The target is a bacterial SnoaL-like domain-containing protein.

Target sequence: MSNEEVIRDFIAAWSRLNVDELVSFFAEDGIYHNMPTGPVQGHAALRKFIGGFINGWSETTWDVLTLMSAGDKVVAERLDRTVAHGKQIDLPCCGVFELKDGKIAVWRDYFDLATYMKPLGG

Starting nanobody, numbered sequentially along the chain: DVQLVESGGGLVQPGGSLRLSCAASGRDLNVYIMGWFRQAPGKEREFIGAITEGGKEAYYALSEKGRFTISRDNSKNTLYLQMNSLRPEDTAVYYCAAFGIFLGPPSDGFAYWGQGTLVTVSS

The predicted pose of the binder on its target:
Amino acid sequence: MSNEEVIRDFIAAWSRLNVDELVSFFAEDGIYHNMPTGPVQGHAALRKFIGGFINGWSETTWDVLTLMSAGDKVVAERLDRTVAHGKQIDLPCCGVFELKDGKIAVWRDYFDLATYMKPLGG
Amino acid sequence: DVQLVESGGGLVQPGGSLRLSCAASGRDLNVYIMGWFRQAPGKEREFIGAITEGGKEAYYALSEKGRFTISRDNSKNTLYLQMNSLRPEDTAVYYCAAFGIFLGPPSDGFAYWGQGTLVTVSS
Repeated sequence: MSNEEVIRDFIAAWSRLNVDELVSFFAEDGIYHNMPTGPVQGHAALRKFIGGFINGWSETTWDVLTLMSAGDKVVAERLDRTVAHGKQIDLPCCGVFELKDGKIAVWRDYFDLATYMKPLGG
Repeated sequence: DVQLVESGGGLVQPGGSLRLSCAASGRDLNVYIMGWFRQAPGKEREFIGAITEGGKEAYYALSEKGRFTISRDNSKNTLYLQMNSLRPEDTAVYYCAAFGIFLGPPSDGFAYWGQGTLVTVSS
């Protein structure tokens, strides 16, 4: 399975809102780094972080707008359309993924935190 | 549970400055993304900006144009909003909020709100 196929499968998996499935895409020491906040490393920490993160989500769909790869890296530009705490959030994101042995070693996700937060207060 | 109390509101002349505080009790703010919102009479509540748990970065609504600065002091369990170059249209009740977006499964609720502090900008 190509690195591009792994990342497309990972992005699609978010709509299933299954924490264990999402964590399984990461290397055991894999890093998930939302750039506005900070990195999270390792399956135990990832499970807690992702679980807390999606707990308020009733549905999500991540539309891939651009996907490119070179070597062990994949870049995916997305529009993440999420219903969080009853509010519609449409979040433009750009993720840089580094893969090792078909697993995510590092994911840096770039987005504007204010765009996520604004709908939450009405 | 978190209780939030805003203070520092009042009457200020156009062009003036004001610093709002949001004091928290019940839990440390260091686990929350903190936000400032405002509501002018007859209008919907408006997002001003948010600051991350560690206070490293603040993110603002585009409309603010650099007049407002959000900061936090986790050692004092307090959030701040510095407002400069105030205008009559900044007149509103200002609210702080704490968001448990990145906390674990469902013990803490999604957001806690203060009661608000009134800011009036008038000559």

All structures and binding effects here are computed estimates, and none has been tested by experiment.

Round 1 makes three swaps in the binder's CDR3: F99L, I101V and A111L. Phe99 and Ile101 both rest on target Met117 and Leu120, Ile101 also reaches target Phe53 and Tyr116, and Ala111 has no steady partner. What the swaps produce is tighter predicted binding, and this variant becomes the current lead. Leu99 now meets target Tyr116, Val101 meets target Phe49 and Phe53, and Leu111 takes over target His85 and Leu120 from binder Phe110. The redistributed hydrophobic bulk may fit better, though no single swap can be credited.

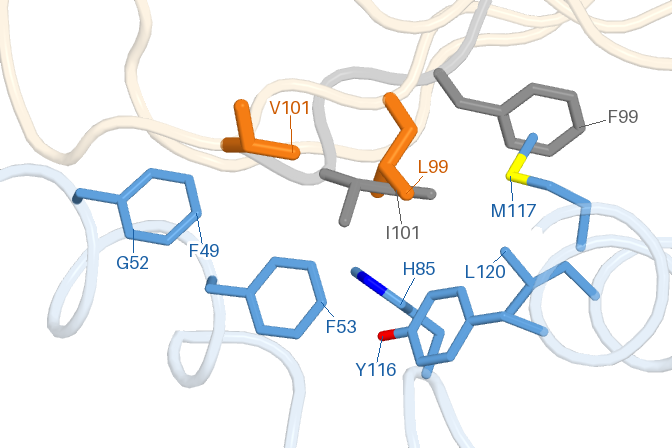
I101V and F99L near target Phe49, Phe53 and Tyr116, with old side chains gray, new ones orange and target residues blue. Only one of the repeated predictions is pictured each time, with dashes for its possible hydrogen bonds; the description keeps to bonds found in a majority of the models.

Round 2 tries G35L, Y59W and G100R. Binder Gly35 makes no steady contact, Tyr59 in CDR2 lies against target Pro36 and Leu113, and Gly100 grazes target Gly52. When these swaps enter the current lead, predicted binding declines sharply. No reliable pose emerges. All three add bulk, so crowding is plausible.

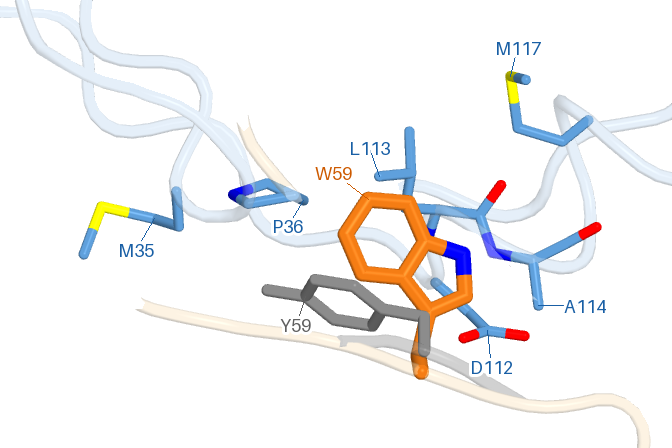
Y59W overlaid on the earlier pose, near target Pro36 and Leu113.

Round 3 combines V101N, F102W and L111T. Val101 contacts target Phe49 and Phe53, Phe102 contacts target Lys48 and Phe49, and Leu111 covers target His85 and Leu120. Under these swaps, modeled binding is far worse. The binder's placement is uncertain, but putting polar asparagine and threonine against largely nonpolar surfaces could be costly.

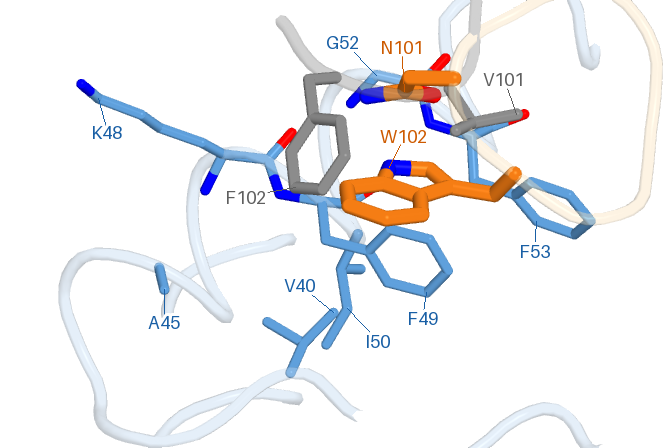
F102W and V101N overlaid on the earlier pose, near target Lys48, Phe49 and Phe53.

Round 4 introduces F102V, L103F and L111D. Phe102 sits on target Lys48 and Phe49, and Leu111 on target His85 and Leu120. Leu103 touches target Gly51 and shares a backbone hydrogen bond with target Lys48. The variant is predicted to reduce affinity greatly. There is no dependable complex to inspect, although burying an aspartate beside target Leu120 is a possible penalty.

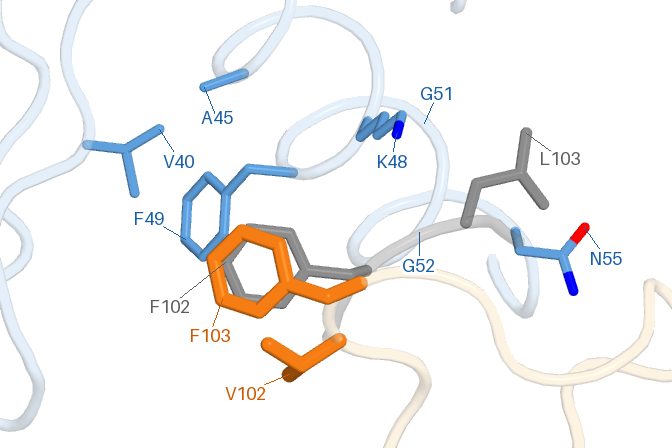
L103F and F102V overlaid on the earlier pose, near target Lys48, Phe49 and Gly51.

Round 5 tests L99F, F102G and L111G. Leu99 touches target Tyr116, while Phe102 and Leu111 cover the target patches around Phe49 and His85. What this set produces is much weaker predicted binding. The model finds no convincing arrangement. Two glycines at once may remove too much packing surface and loosen the loop.

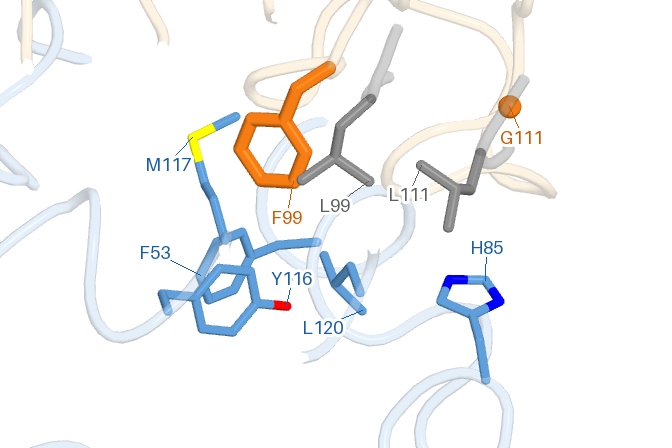
L99F and L111G near target His85, Tyr116 and Leu120.

Round 6 pairs Y59W, at the contact with target Pro36 and Leu113, with F102L, at the contact with target Lys48 and Phe49. When the pair is introduced, computed binding falls steeply, and the pose is unresolved. Y59W has now appeared in two poor variants, which casts suspicion on the larger ring without isolating it.

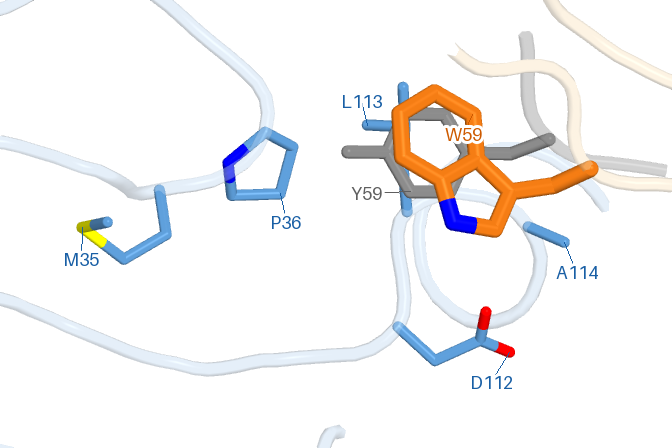
Y59W near target Pro36, Leu113 and Ala114.

Round 7 makes I33V, G109K and L111K. Ile33 in CDR1 rests on target Leu113 and Met117, Gly109 skims target Gly52, Asn55 and His85, and Leu111 meets target His85 and Leu120. Under these swaps, expected binding is much worse. New contacts cannot be assigned, but two long, charged side chains may be hard to accommodate around target His85.

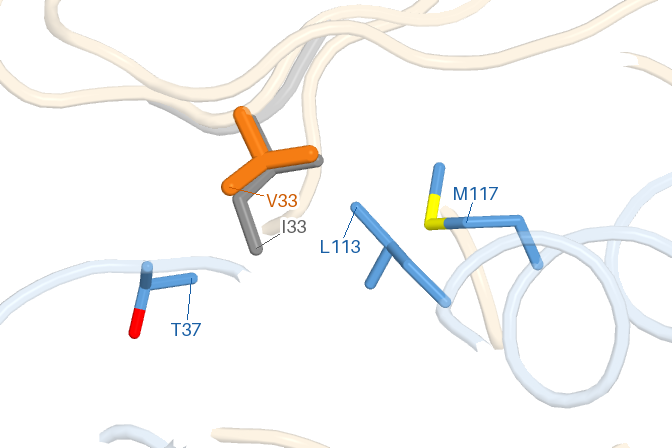
I33V overlaid on the earlier pose, near target Thr37, Leu113 and Met117.

Round 8 combines I33V with L103P and G109E. Ile33 contacts target Leu113 and Met117, Leu103 bonds to the backbone of target Lys48, and Gly109 lies near target Asn55. This is predicted to be a strongly affinity-reducing change. No trustworthy pose results. Adding proline while removing glycine might restrict the shapes CDR3 can adopt.

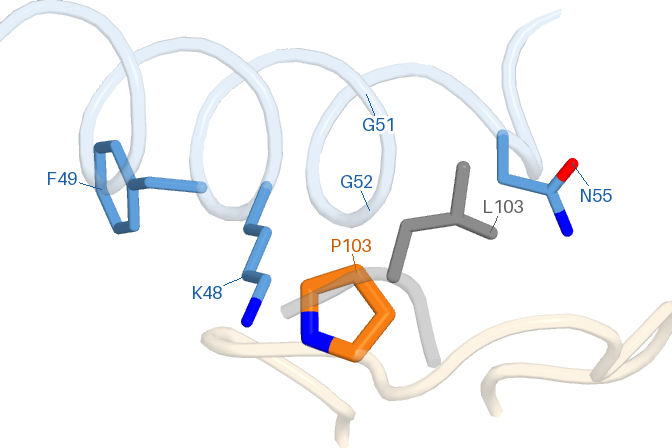
L103P near target Lys48, Phe49 and Gly51.

Round 9 tries D108E, G109Y and L111I. Asp108 and Gly109 lightly touch target Asn55, and Leu111 lies on target His85 and Leu120. What these swaps yield is far weaker modeled binding, with no settled placement. Glycine to tyrosine is the most drastic change and might crowd the loop, though the two conservative swaps could also contribute.

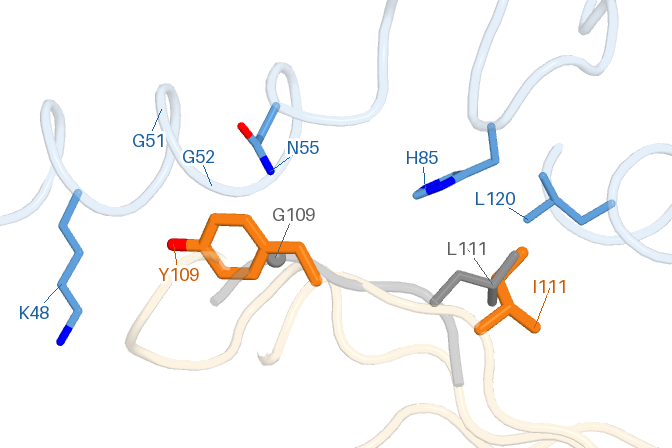
G109Y and L111I near target Asn55, His85 and Leu120.

Round 10 introduces I33L, G100A and F102W. Ile33 meets target Leu113 and Met117, Gly100 brushes target Gly52, and Phe102 meets target Lys48 and Phe49. When these enter the current lead, predicted binding drops heavily. The geometry is too uncertain to explain why, but keeping these positions nonpolar is evidently not enough.

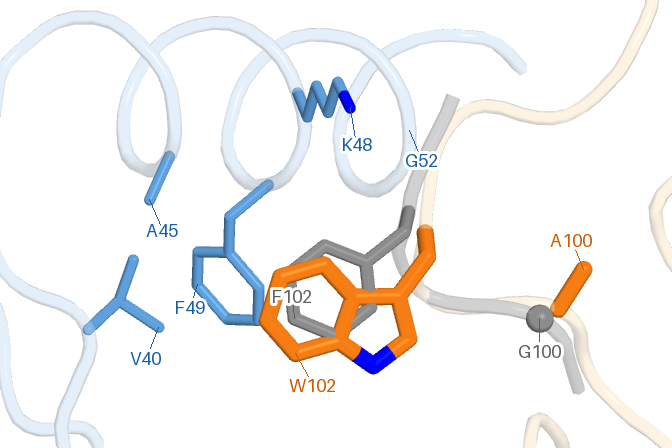
F102W and G100A near target Lys48, Phe49 and Gly52.

Round 11 pairs A50W with V101M. Ala50 in CDR2 sits against target Met117, and Val101 against target Phe49 and Phe53. Under this pair, computed binding is far worse. No credible complex is found. Tryptophan may simply not fit where a methyl group already reaches the target.

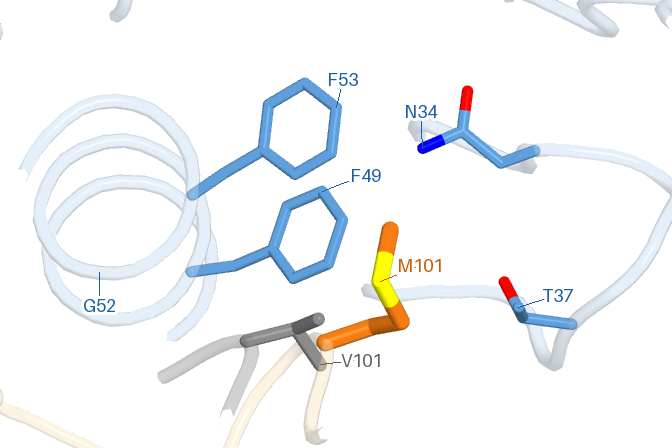
V101M near target Thr37, Phe49 and Phe53.

Round 12 tests I33F, E57K and Y59I. Ile33 and Tyr59 together cover target Pro36, Leu113 and Met117, while Glu57 grazes target Met35 and Pro36. The variant is predicted to lower affinity substantially. Its pose is unreliable, but reshaping both side chains that meet target Leu113 could spoil their fit.

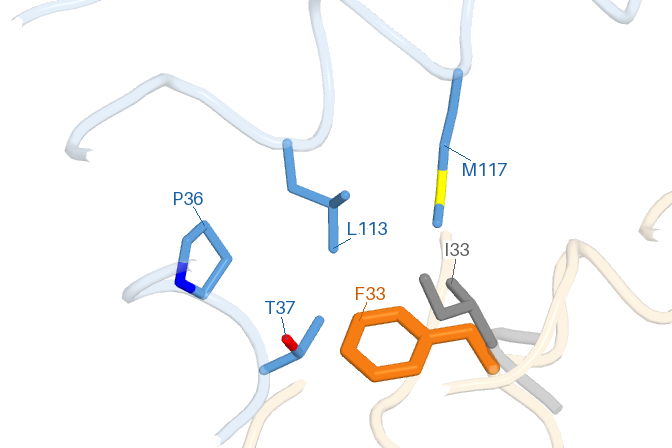
I33F near target Pro36, Thr37, Leu113 and Met117.

Round 13 makes I33V, L99F and V101Y. Ile33 touches target Leu113 and Met117, Leu99 touches target Tyr116, and Val101 touches target Phe49 and Phe53. What the combination produces is much weaker expected binding. The model cannot place it with confidence. Two aromatic rings so close together in CDR3 may be too bulky for this surface.

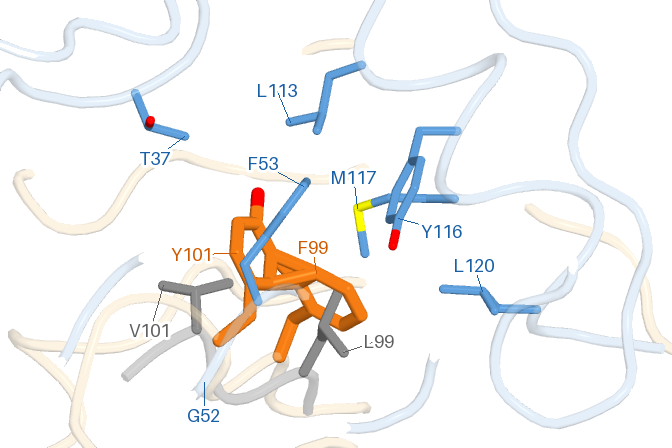
V101Y and L99F near target Phe53, Tyr116 and Met117.

Round 14 applies L103F and F110S to the current lead, still the round 1 design. Leu103 has its backbone bond to target Lys48 and its contact with target Gly51, while Phe110 only brushes target Asn55. When the pair is introduced, predicted binding improves, and both swaps are carried forward. Phe103 has no steady target contact and Ser110 just reaches target His85, so the contacts do not explain the gain. L103F was also in round 4, which suggests that its companions there mattered.

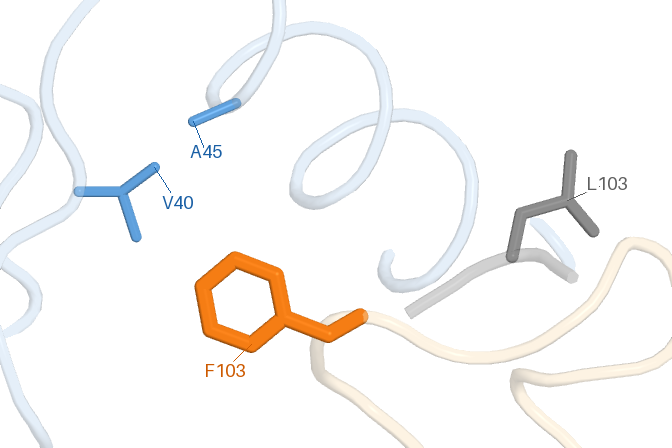
L103F near target Val40 and Ala45, with the old binder overlaid on the new pose.

Round 15 tries F103P and G104V, at two binder positions without a steady target partner. Under these swaps, modeled binding is essentially unaffected, and the current lead stays. Pro103 touches target Lys48, while Val104 remains free of lasting contact. This stretch appears tolerant here, so proline alone may not account for round 8.

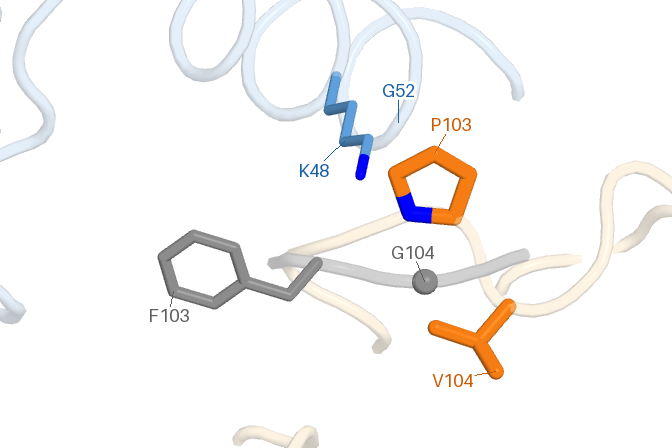
F103P and G104V near target Lys48 and Gly52, with the old binder overlaid on the new pose.

Round 16 combines G100N, V101M and F102G. In the current lead, Gly100 grazes target Gly52, Val101 rests on target Phe53, and Phe102 lies against target Thr37 and Phe49. The variant is predicted to enhance affinity greatly and becomes the current lead. Met101 reaches target Tyr116, Asn100 lightly touches target Gly52 and Phe53, and Gly102 skims those two plus target Lys48 and Phe49. Elsewhere, binder Phe103 gains target Gly38 and Phe49, and binder Glu53 gains target Thr37.

Removing the ring at 102 may let the loop rearrange so that Phe103 takes over target Phe49. V101M and F102G each appeared in a poor variant that still had Leu103, so their value probably depends on the surrounding residues. None of the three swaps is isolated.

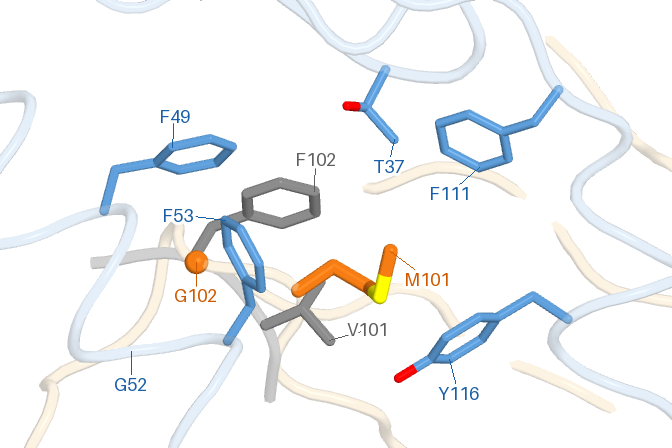
F102G and V101M near target Thr37, Phe49, Phe53 and Tyr116.

The round 16 design is the best overall, with a confidently modeled interface and far better predicted binding than the start. It carries F99L, G100N, I101M, F102G, L103F, F110S and A111L, all in CDR3.

Final sequence: DVQLVESGGGLVQPGGSLRLSCAASGRDLNVYIMGWFRQAPGKEREFIGAITEGGKEAYYALSEKGRFTISRDNSKNTLYLQMNSLRPEDTAVYYCAALNMGFGPPSDGSLYWGQGTLVTVSS

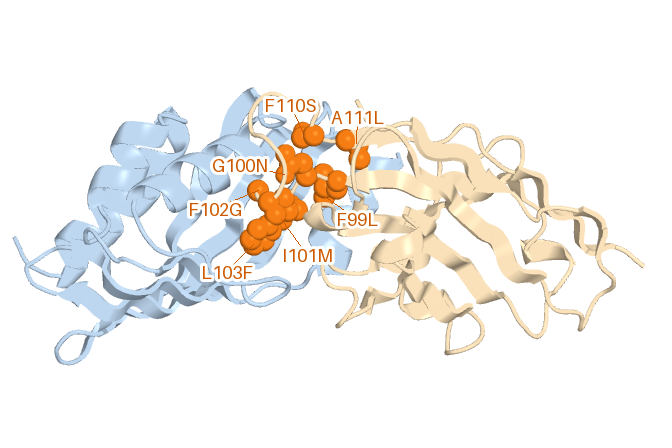
The whole final complex, with the target pale blue, the binder pale orange and side chains that differ from the start as orange spheres.

The predictions favor a binder that covers the target's helical stretch from Leu113 to Gly121 with nonpolar side chains. Binder Ile33, Phe47 and the small Ala50 surround target Met117, Tyr59 spans target Pro36 and Leu113, and framework Phe37 and Trp113 cover target Leu120 and Gly121.

In CDR3, they favor nonaromatic hydrophobic residues, Leu99 and Met101, against target Tyr116, along with Leu111 against target His85. The best design pairs a flexible Gly102 with an aromatic Phe103 that lies on target Gly38, Val40 and Phe49. Polar contacts complete the interface: binder Ser110 hydrogen-bonds to target His85, and the backbone of binder Pro106 and Asp108 to target Asn55.

The predictions argue against tryptophan at binder positions 50, 59 or 102, large or charged residues at 109, and replacing Ile33 or Leu111. These cautions all come from combined swaps, and a residue that appears in one poor combination can still belong in a better one.